The target was a DUF4258 domain-containing protein from Alphaproteobacteria.

Target sequence: MAFSMTRHARERTTARNIPPMIVEMIVEYGDSRECGAGARSYVLTGNSMRAIRKVAGKEIAKVIEPYRTQKAYVIENAGRIITAAFAYTH

Starting nanobody, numbered sequentially along the chain: QVQLQESGGGLVQAGGSLRLSCAASRSLSNIIFTNWYRQPPGMQRELVATITGDDITSYADSVKGRFTISRDRARNTVYLQMNSLKPEDTGVYYCNANEYSDRGRGFDDYWGQGTQVTVSS

This is the structural model for those sequences.
Amino acid sequence: MAFSMTRHARERTTARNIPPMIVEMIVEYGDSRECGAGARSYVLTGNSMRAIRKVAGKEIAKVIEPYRTQKAYVIENAGRIITAAFAYTH
Amino acid sequence: QVQLQESGGGLVQAGGSLRLSCAASRSLSNIIFTNWYRQPPGMQRELVATITGDDITSYADSVKGRFTISRDRARNTVYLQMNSLKPEDTGVYYCNANEYSDRGRGFDDYWGQGTQVTVSS
């Protein structure tokens, strides 16, 4: 099921060049943990990339890998994307 | 190892204000979120406020309009401004921070030791 994005999350995703398809891949394949009030955070790991290569193929994995190395994360609550951003903001 | 240190707690009259600080021992350059929790006497710890790495804030209904979470990146510190305090706000306040792990494990999670807030009537 595709997640619905809030207006704010869509704005942040566009401004940080995180396409909605990438957000979906992070939620589908990423590790997650609770971050309070029913919200969950998602990040790509090495295991995530292995699964993507196996299921979606090497070319798709190459497209997604930069988002893992640049530490893209997603925060979701009750099926809505609160934000998608890069953790490294130096 | 990252150390989080809360400060700013104390005894205050109802209607008063306090500002809590959560200082990190180093810059948290891979921050995903920082939370303030509180644990009232004899009750479970509850979420009070959240600030994400991209500065989105949220609050528990019981504190909306009275509490404000903010961040000073230069000082590696997250604040909780607490106004119009009530006896029900009494408890130990904990800060919790979460980073995208450099070790490939997804997340690193940090907790402070807590600071006591007591609101007298």

All structures and effects described here were computed predictions of the interface, not measurements.

The first design carried D to P at position 54 and was predicted to bind far less well than the starting nanobody. In CDR2, D54 had formed a salt bridge with target R12 and hydrogen bonds with target R12, Y73 and T83. Proline lacks both the carboxylate and the backbone NH, which may explain why no reliable complex emerged.

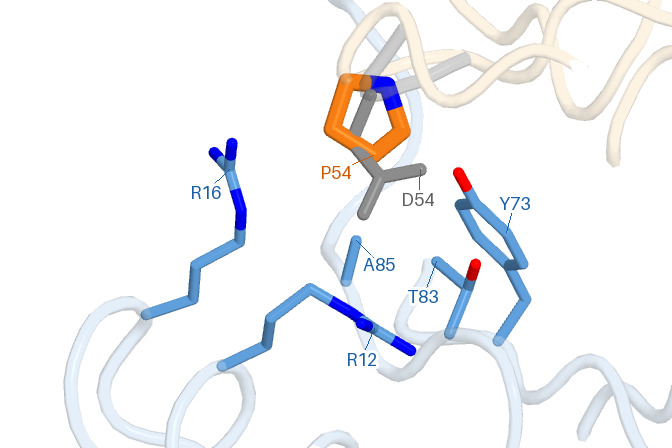
D to P at position 54 near target R12, Y73 and T83, with the old side chain gray, the new one orange and the target's residues blue. Throughout, dashed lines are the polar contacts of just the one model drawn; the text counts only contacts that most of the models share.

With N to R at position 98 and D to T at position 102, both in CDR3, predicted binding fell far below that of the current lead, still the starting nanobody. N98 had grazed target R33 and S41, and D102 had paired with target K71. The model could not place this design with confidence. An arginine facing target R33 or the loss of the salt bridge could have been responsible.

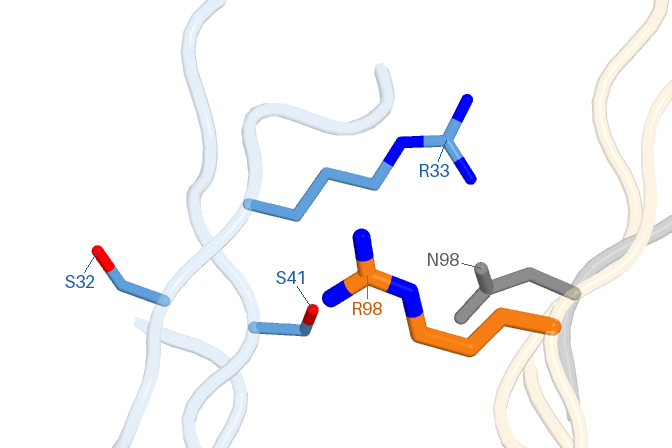
N to R at position 98, with target S32, R33 and S41.

F to I at position 33 with G to A at position 53 likely made a looser binder than the current lead. Binder I33 kept the phenylalanine's contact with target C35, while A53 reached target Y73, A87 and Y88, where glycine had only brushed Y73. Elsewhere, binder T52 lost target I75, and binder D102 switched from target K71 to R68. The added methyl may have shifted the fit, but neither substitution was tested alone.

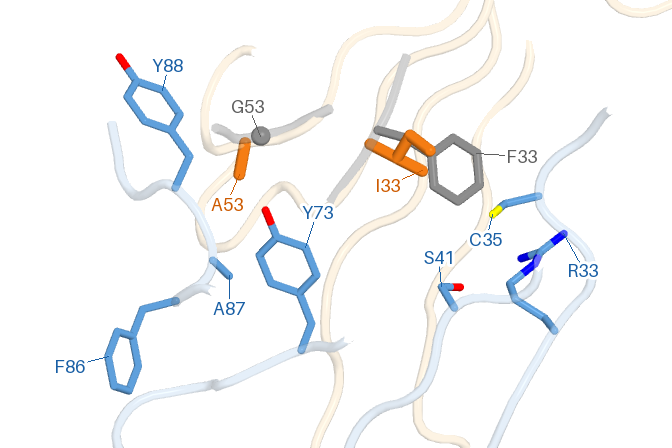
F to I at position 33 and G to A at position 53, with target C35, Y73, A87 and Y88.

Next came I to V at position 31, Y to W at position 100 and S to Y at position 101, which together hurt predicted binding severely. Binder Y100 had lain against target V43, K71 and A87 and hydrogen-bonded to the backbone of target L44, whereas binder I31 and S101 made little or no contact. Without a credible model of the complex, the cause remained open.

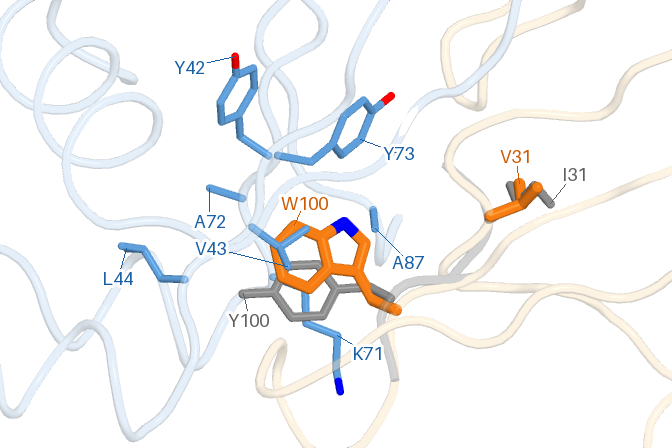
Y to W at position 100 and I to V at position 31, laid onto the earlier design's pose near target V43, L44 and K71.

Upon substituting I to T at position 32, R to T at position 105 and F to L at position 107, the complex was expected to form less readily. Binder T32 still met target Y73, and position 105 stayed peripheral. Binder L107 gained a backbone hydrogen bond to target R33 but lost the ring's contacts with target D31 and Y42. Reduced nonpolar surface at 32 or 107 was a plausible cause.

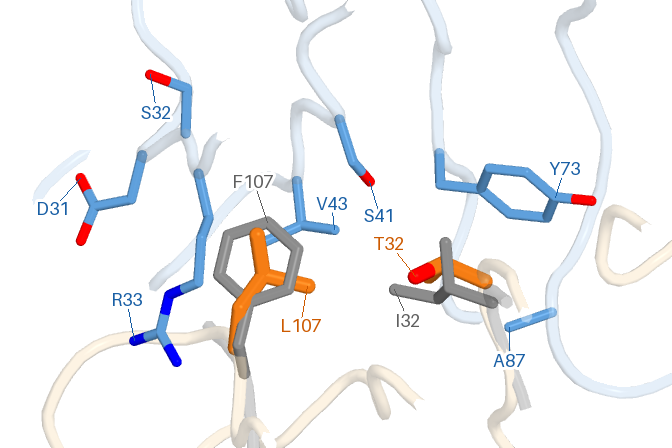
F to L at position 107 and I to T at position 32, with target D31, R33, V43 and Y73.

A design carrying G to P at position 53 and D to L at position 54 was predicted to underperform the current lead by a wide margin. Leucine could not replace the aspartate's polar bonds to target R12, Y73 and T83, and proline would have restricted a backbone lying close to Y73. Either might explain why the binder found no dependable placement.

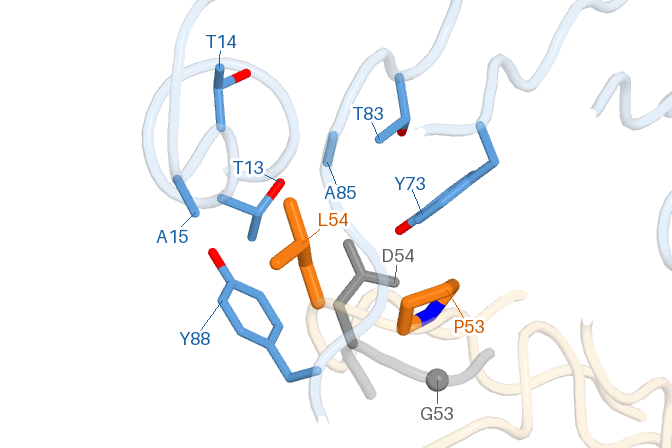
D to L at position 54 and G to P at position 53, with target Y73, T83 and A85.

With F to H at position 107, predicted binding rose above that of the current lead. Histidine kept the ring's contacts with target S32, R33, S41 and V43 and added hydrogen bonds to target D31 and S41, while binder N30 gained one to target K71. This largely polar stretch of strand apparently suited a ring able to hydrogen-bond. The design became the current lead.

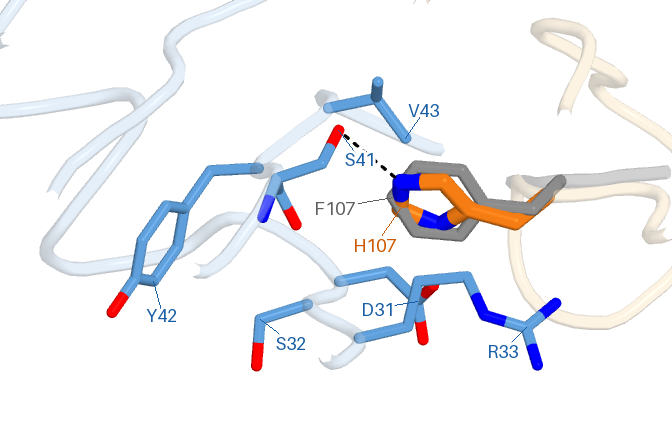
F to H at position 107, with target D31, S32, R33, S41 and V43.

I to S at position 32 likely made a much looser binder. In CDR1, I32 had rested against target Y73, and with serine there the model no longer settled on a complex. A small hydroxyl side chain presumably offered the aromatic ring too little nonpolar surface, consistent with the earlier threonine design.

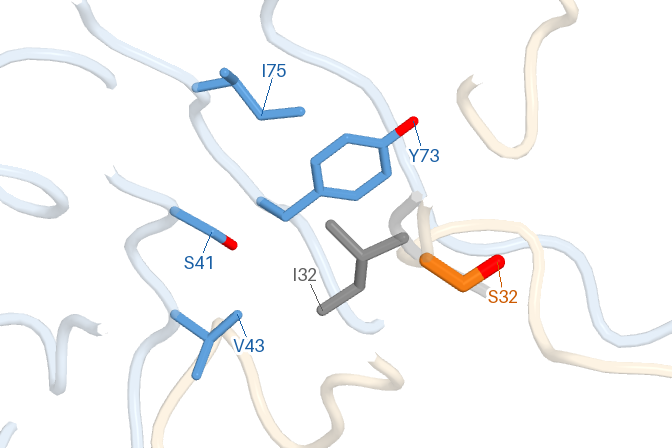
I to S at position 32, laid onto the earlier design's pose near target V43, Y73 and I75.

G to R at position 53 with D to K at position 108 neither helped nor hurt predicted binding appreciably. Binder R53 lay against target Y73 and A87, but the hydrogen bonds from positions 53 and 54 to Y73 disappeared. New contacts, including one from binder N96 to target R33, may have compensated. Position 108 had no lasting contact with either charge, and the current lead stayed.

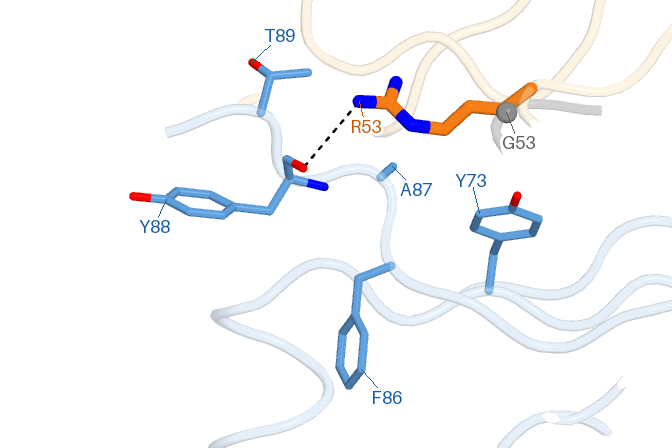
G to R at position 53, with target Y73, A87 and Y88.

Upon substituting F to E at position 33, Y to F at position 100 and R to G at position 105, the complex was expected to form far less readily. Binder E33 kept target C35 but lost S41. Binder F100, lacking the hydroxyl, lost the hydrogen bonds to the backbone of target L44 and R68, while position 105 remained marginal. A charge against the nonpolar C35 looked unfavorable, though its share of the loss was unknown.

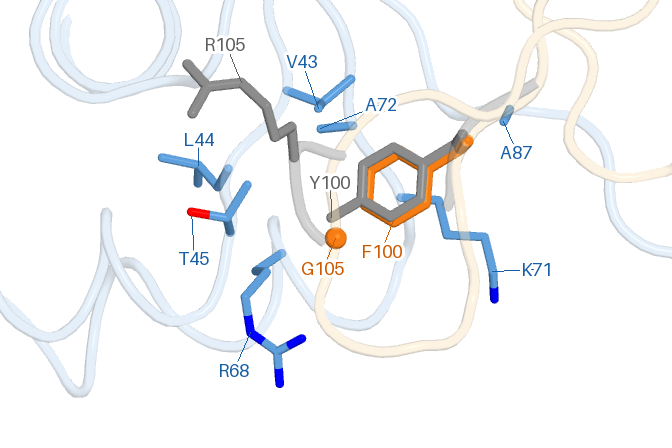
Y to F at position 100 and R to G at position 105, with target V43, L44, R68 and K71.

The design with F to Y at position 33 and Y to D at position 100 was predicted to bind much worse than the current lead. It yielded no trustworthy arrangement. Aspartate removed the ring that had covered target V43 and K71, probably a serious loss, although the added hydroxyl near target C35 and S41 could also have mattered.

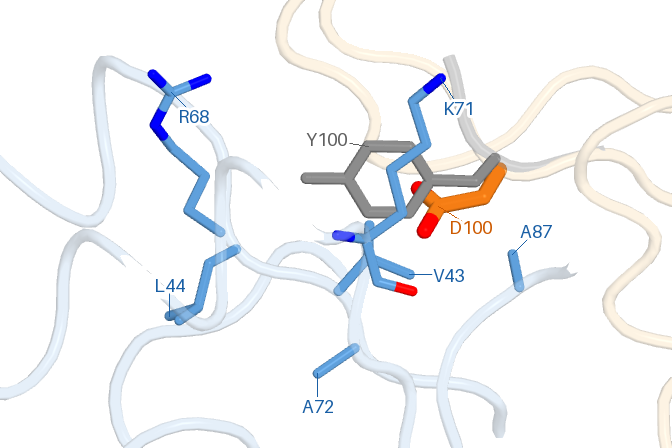
Y to D at position 100, laid onto the earlier design's pose near target V43, L44 and K71.

With N to S at position 30, Y to W at position 100 and D to N at position 109, predicted binding surpassed the current lead's. Binder S30 kept the hydrogen bond to target K71, and W100 covered target V43 and K71 without tyrosine's bonds to the target backbone. Binder N109 gave up the salt bridge to target R33, which gained a hydrogen bond from binder N98. All three substitutions were carried forward, with no way to divide the credit. Tryptophan was evidently acceptable here, so its earlier poor showing probably reflected the accompanying sequence.

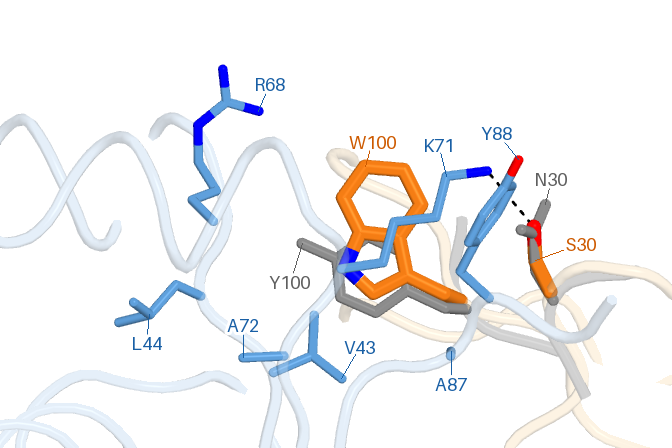
Y to W at position 100 and N to S at position 30, with target V43, L44, R68 and K71.

W to Y at position 100 with H to F at position 107, both reversions, likely loosened binding. Binder Y100 regained its bond to the target L44 backbone and touched more of the target, but F107 lost the hydrogen bond to target S41. That agreed with the earlier preference for histidine, and showed that a longer list of contacts need not mean better predicted binding.

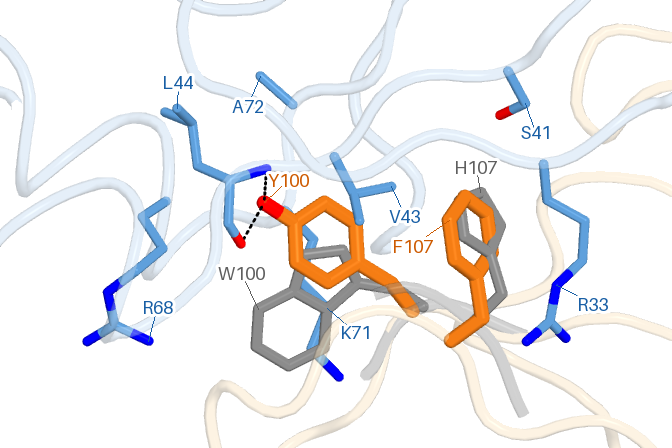
H to F at position 107 and W to Y at position 100, with target R33, S41, V43 and K71.

I to V at position 56 left predicted binding about the same. The shorter CDR2 side chain lost target E11 but kept T83, which binder T52 now also touched. The extra carbon seemed dispensable, and the current lead was retained.

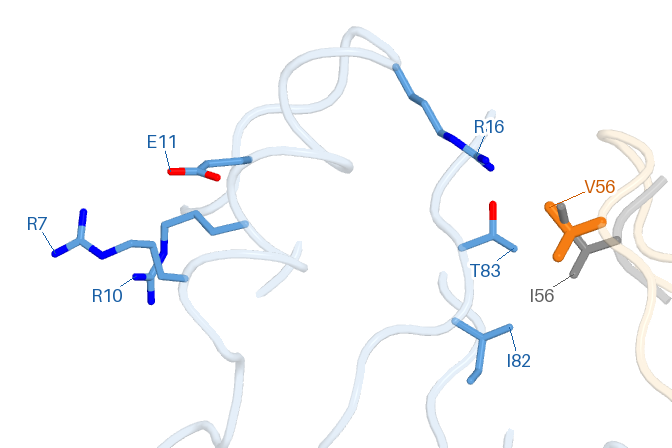
I to V at position 56, with target E11, I82 and T83.

Upon substituting F to I at position 33 and N to L at position 98, the complex was expected to form more readily. Binder I33 kept target C35 and exchanged S41 for I75, which binder I32 now reached too. Binder L98 traded a hydrogen bond to target R33 for nonpolar contact with it, and binder N35 bonded to the target C35 backbone. Closer hydrophobic packing may have helped, but I33 had also appeared in a weaker design, so its value seemed to depend on context. This became the current lead.

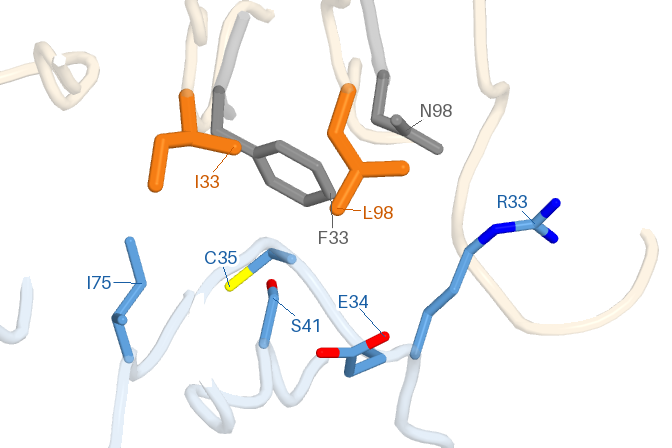
F to I at position 33 and N to L at position 98, with target R33, C35, S41 and I75.

A design carrying I to L at position 31 and I to W at position 33 was predicted to fall far short of the current lead. Binder L31 only skimmed the target, while W33 kept target C35 and I75 and added A39. Binder R105 even lost an unfavorable approach to target R33. The contacts did not explain the drop, though the indole may have been too bulky.

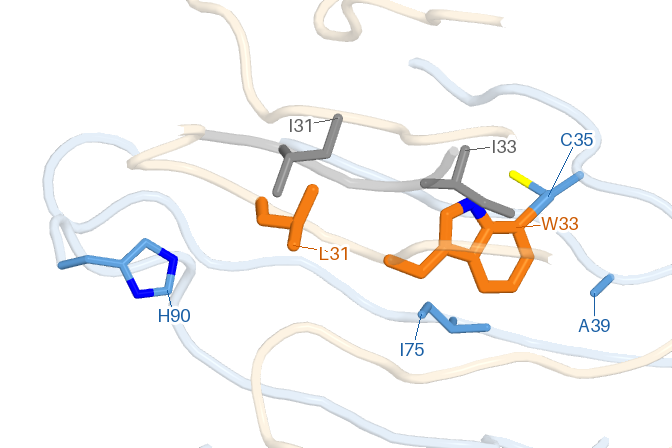
I to W at position 33 and I to L at position 31, with target C35, A39 and I75.

With D to S at position 54 and N to E at position 109, predicted binding slipped below the current lead's. Binder S54 still hydrogen-bonded to target Y73 but lost T83 and A85, and neighboring CDR2 contacts fell away. Binder E109 restored a salt bridge to target R33, which apparently could not make up for the thinner network around position 54.

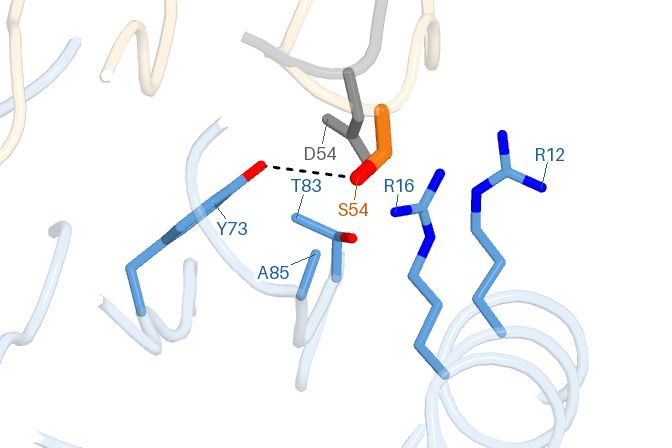
D to S at position 54, with target Y73, T83 and A85.

I to L at position 32 likely weakened binding. Leucine still touched target Y73 but no longer reached I75, and a new salt bridge from binder D102 to target R68 did not offset the change. Since the two side chains are isomers, shape seemed to matter as well as hydrophobicity.

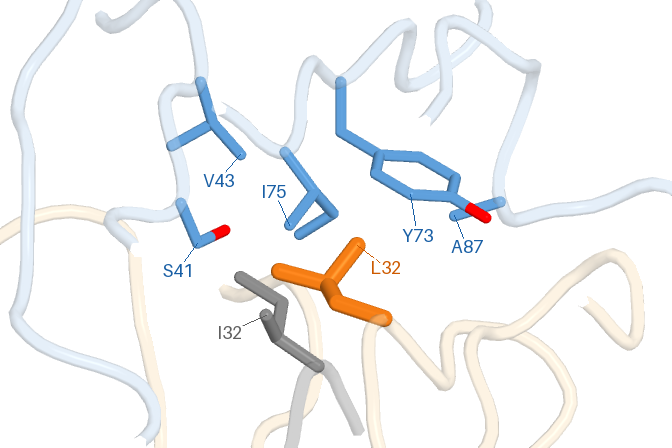
I to L at position 32, with target V43, Y73 and I75.

I to G at position 32, N to R at position 35 and W to R at position 100 together hurt predicted binding greatly. They removed the side chain spanning target Y73 and I75, the amide bonded to the target C35 backbone, and the ring over target V43 and K71. No convincing complex was obtained, and any of these losses could have contributed.

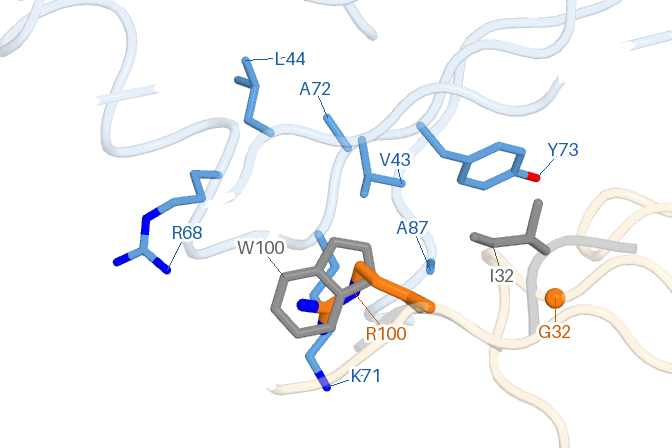
W to R at position 100 and I to G at position 32, laid onto the earlier design's pose near target V43, K71 and Y73.

The best design overall therefore carried S30, I33, L98, W100, H107 and N109, and was predicted to bind far better than the starting nanobody, with a confidently modelled interface.

Its sequence was: QVQLQESGGGLVQAGGSLRLSCAASRSLSSIIITNWYRQPPGMQRELVATITGDDITSYADSVKGRFTISRDRARNTVYLQMNSLKPEDTGVYYCNALEWSDRGRGHDNYWGQGTQVTVSS

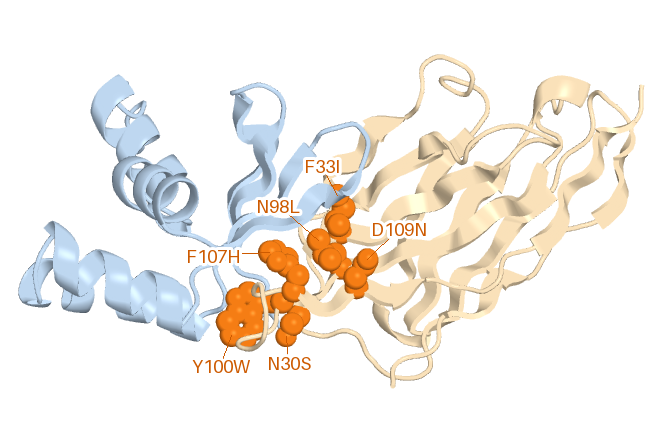
The whole final complex, with the target pale blue, the binder pale orange and side chains that differ from the start as orange spheres.

Taken together, the predictions favored a binder that laid well-fitted nonpolar side chains across the target's strands, with hydrogen bonds around them. Single substitutions gave the clearest evidence: isoleucine at binder position 32 against target Y73 and I75, histidine at 107 bonding to target S41, and aspartate over proline at 54, where the best design bonded to target Y73 and T83. Combined substitutions suggested a large aromatic at 100 over target V43 and K71, isoleucine at 33 against target C35 and I75, and leucine at 98 beside target R33. Small polar residues at binder positions 30 and 35 supplied hydrogen bonds to target K71 and the C35 backbone.

The predictions argued against shrinking or reshaping binder I32 and against replacing D54. Less certainly, they disfavored charge at 33 or 100, extra bulk at 33, and arginine at 98. Positions 56 and 108 appeared tolerant, and a salt bridge from position 109 to target R33 was not needed for better predicted binding.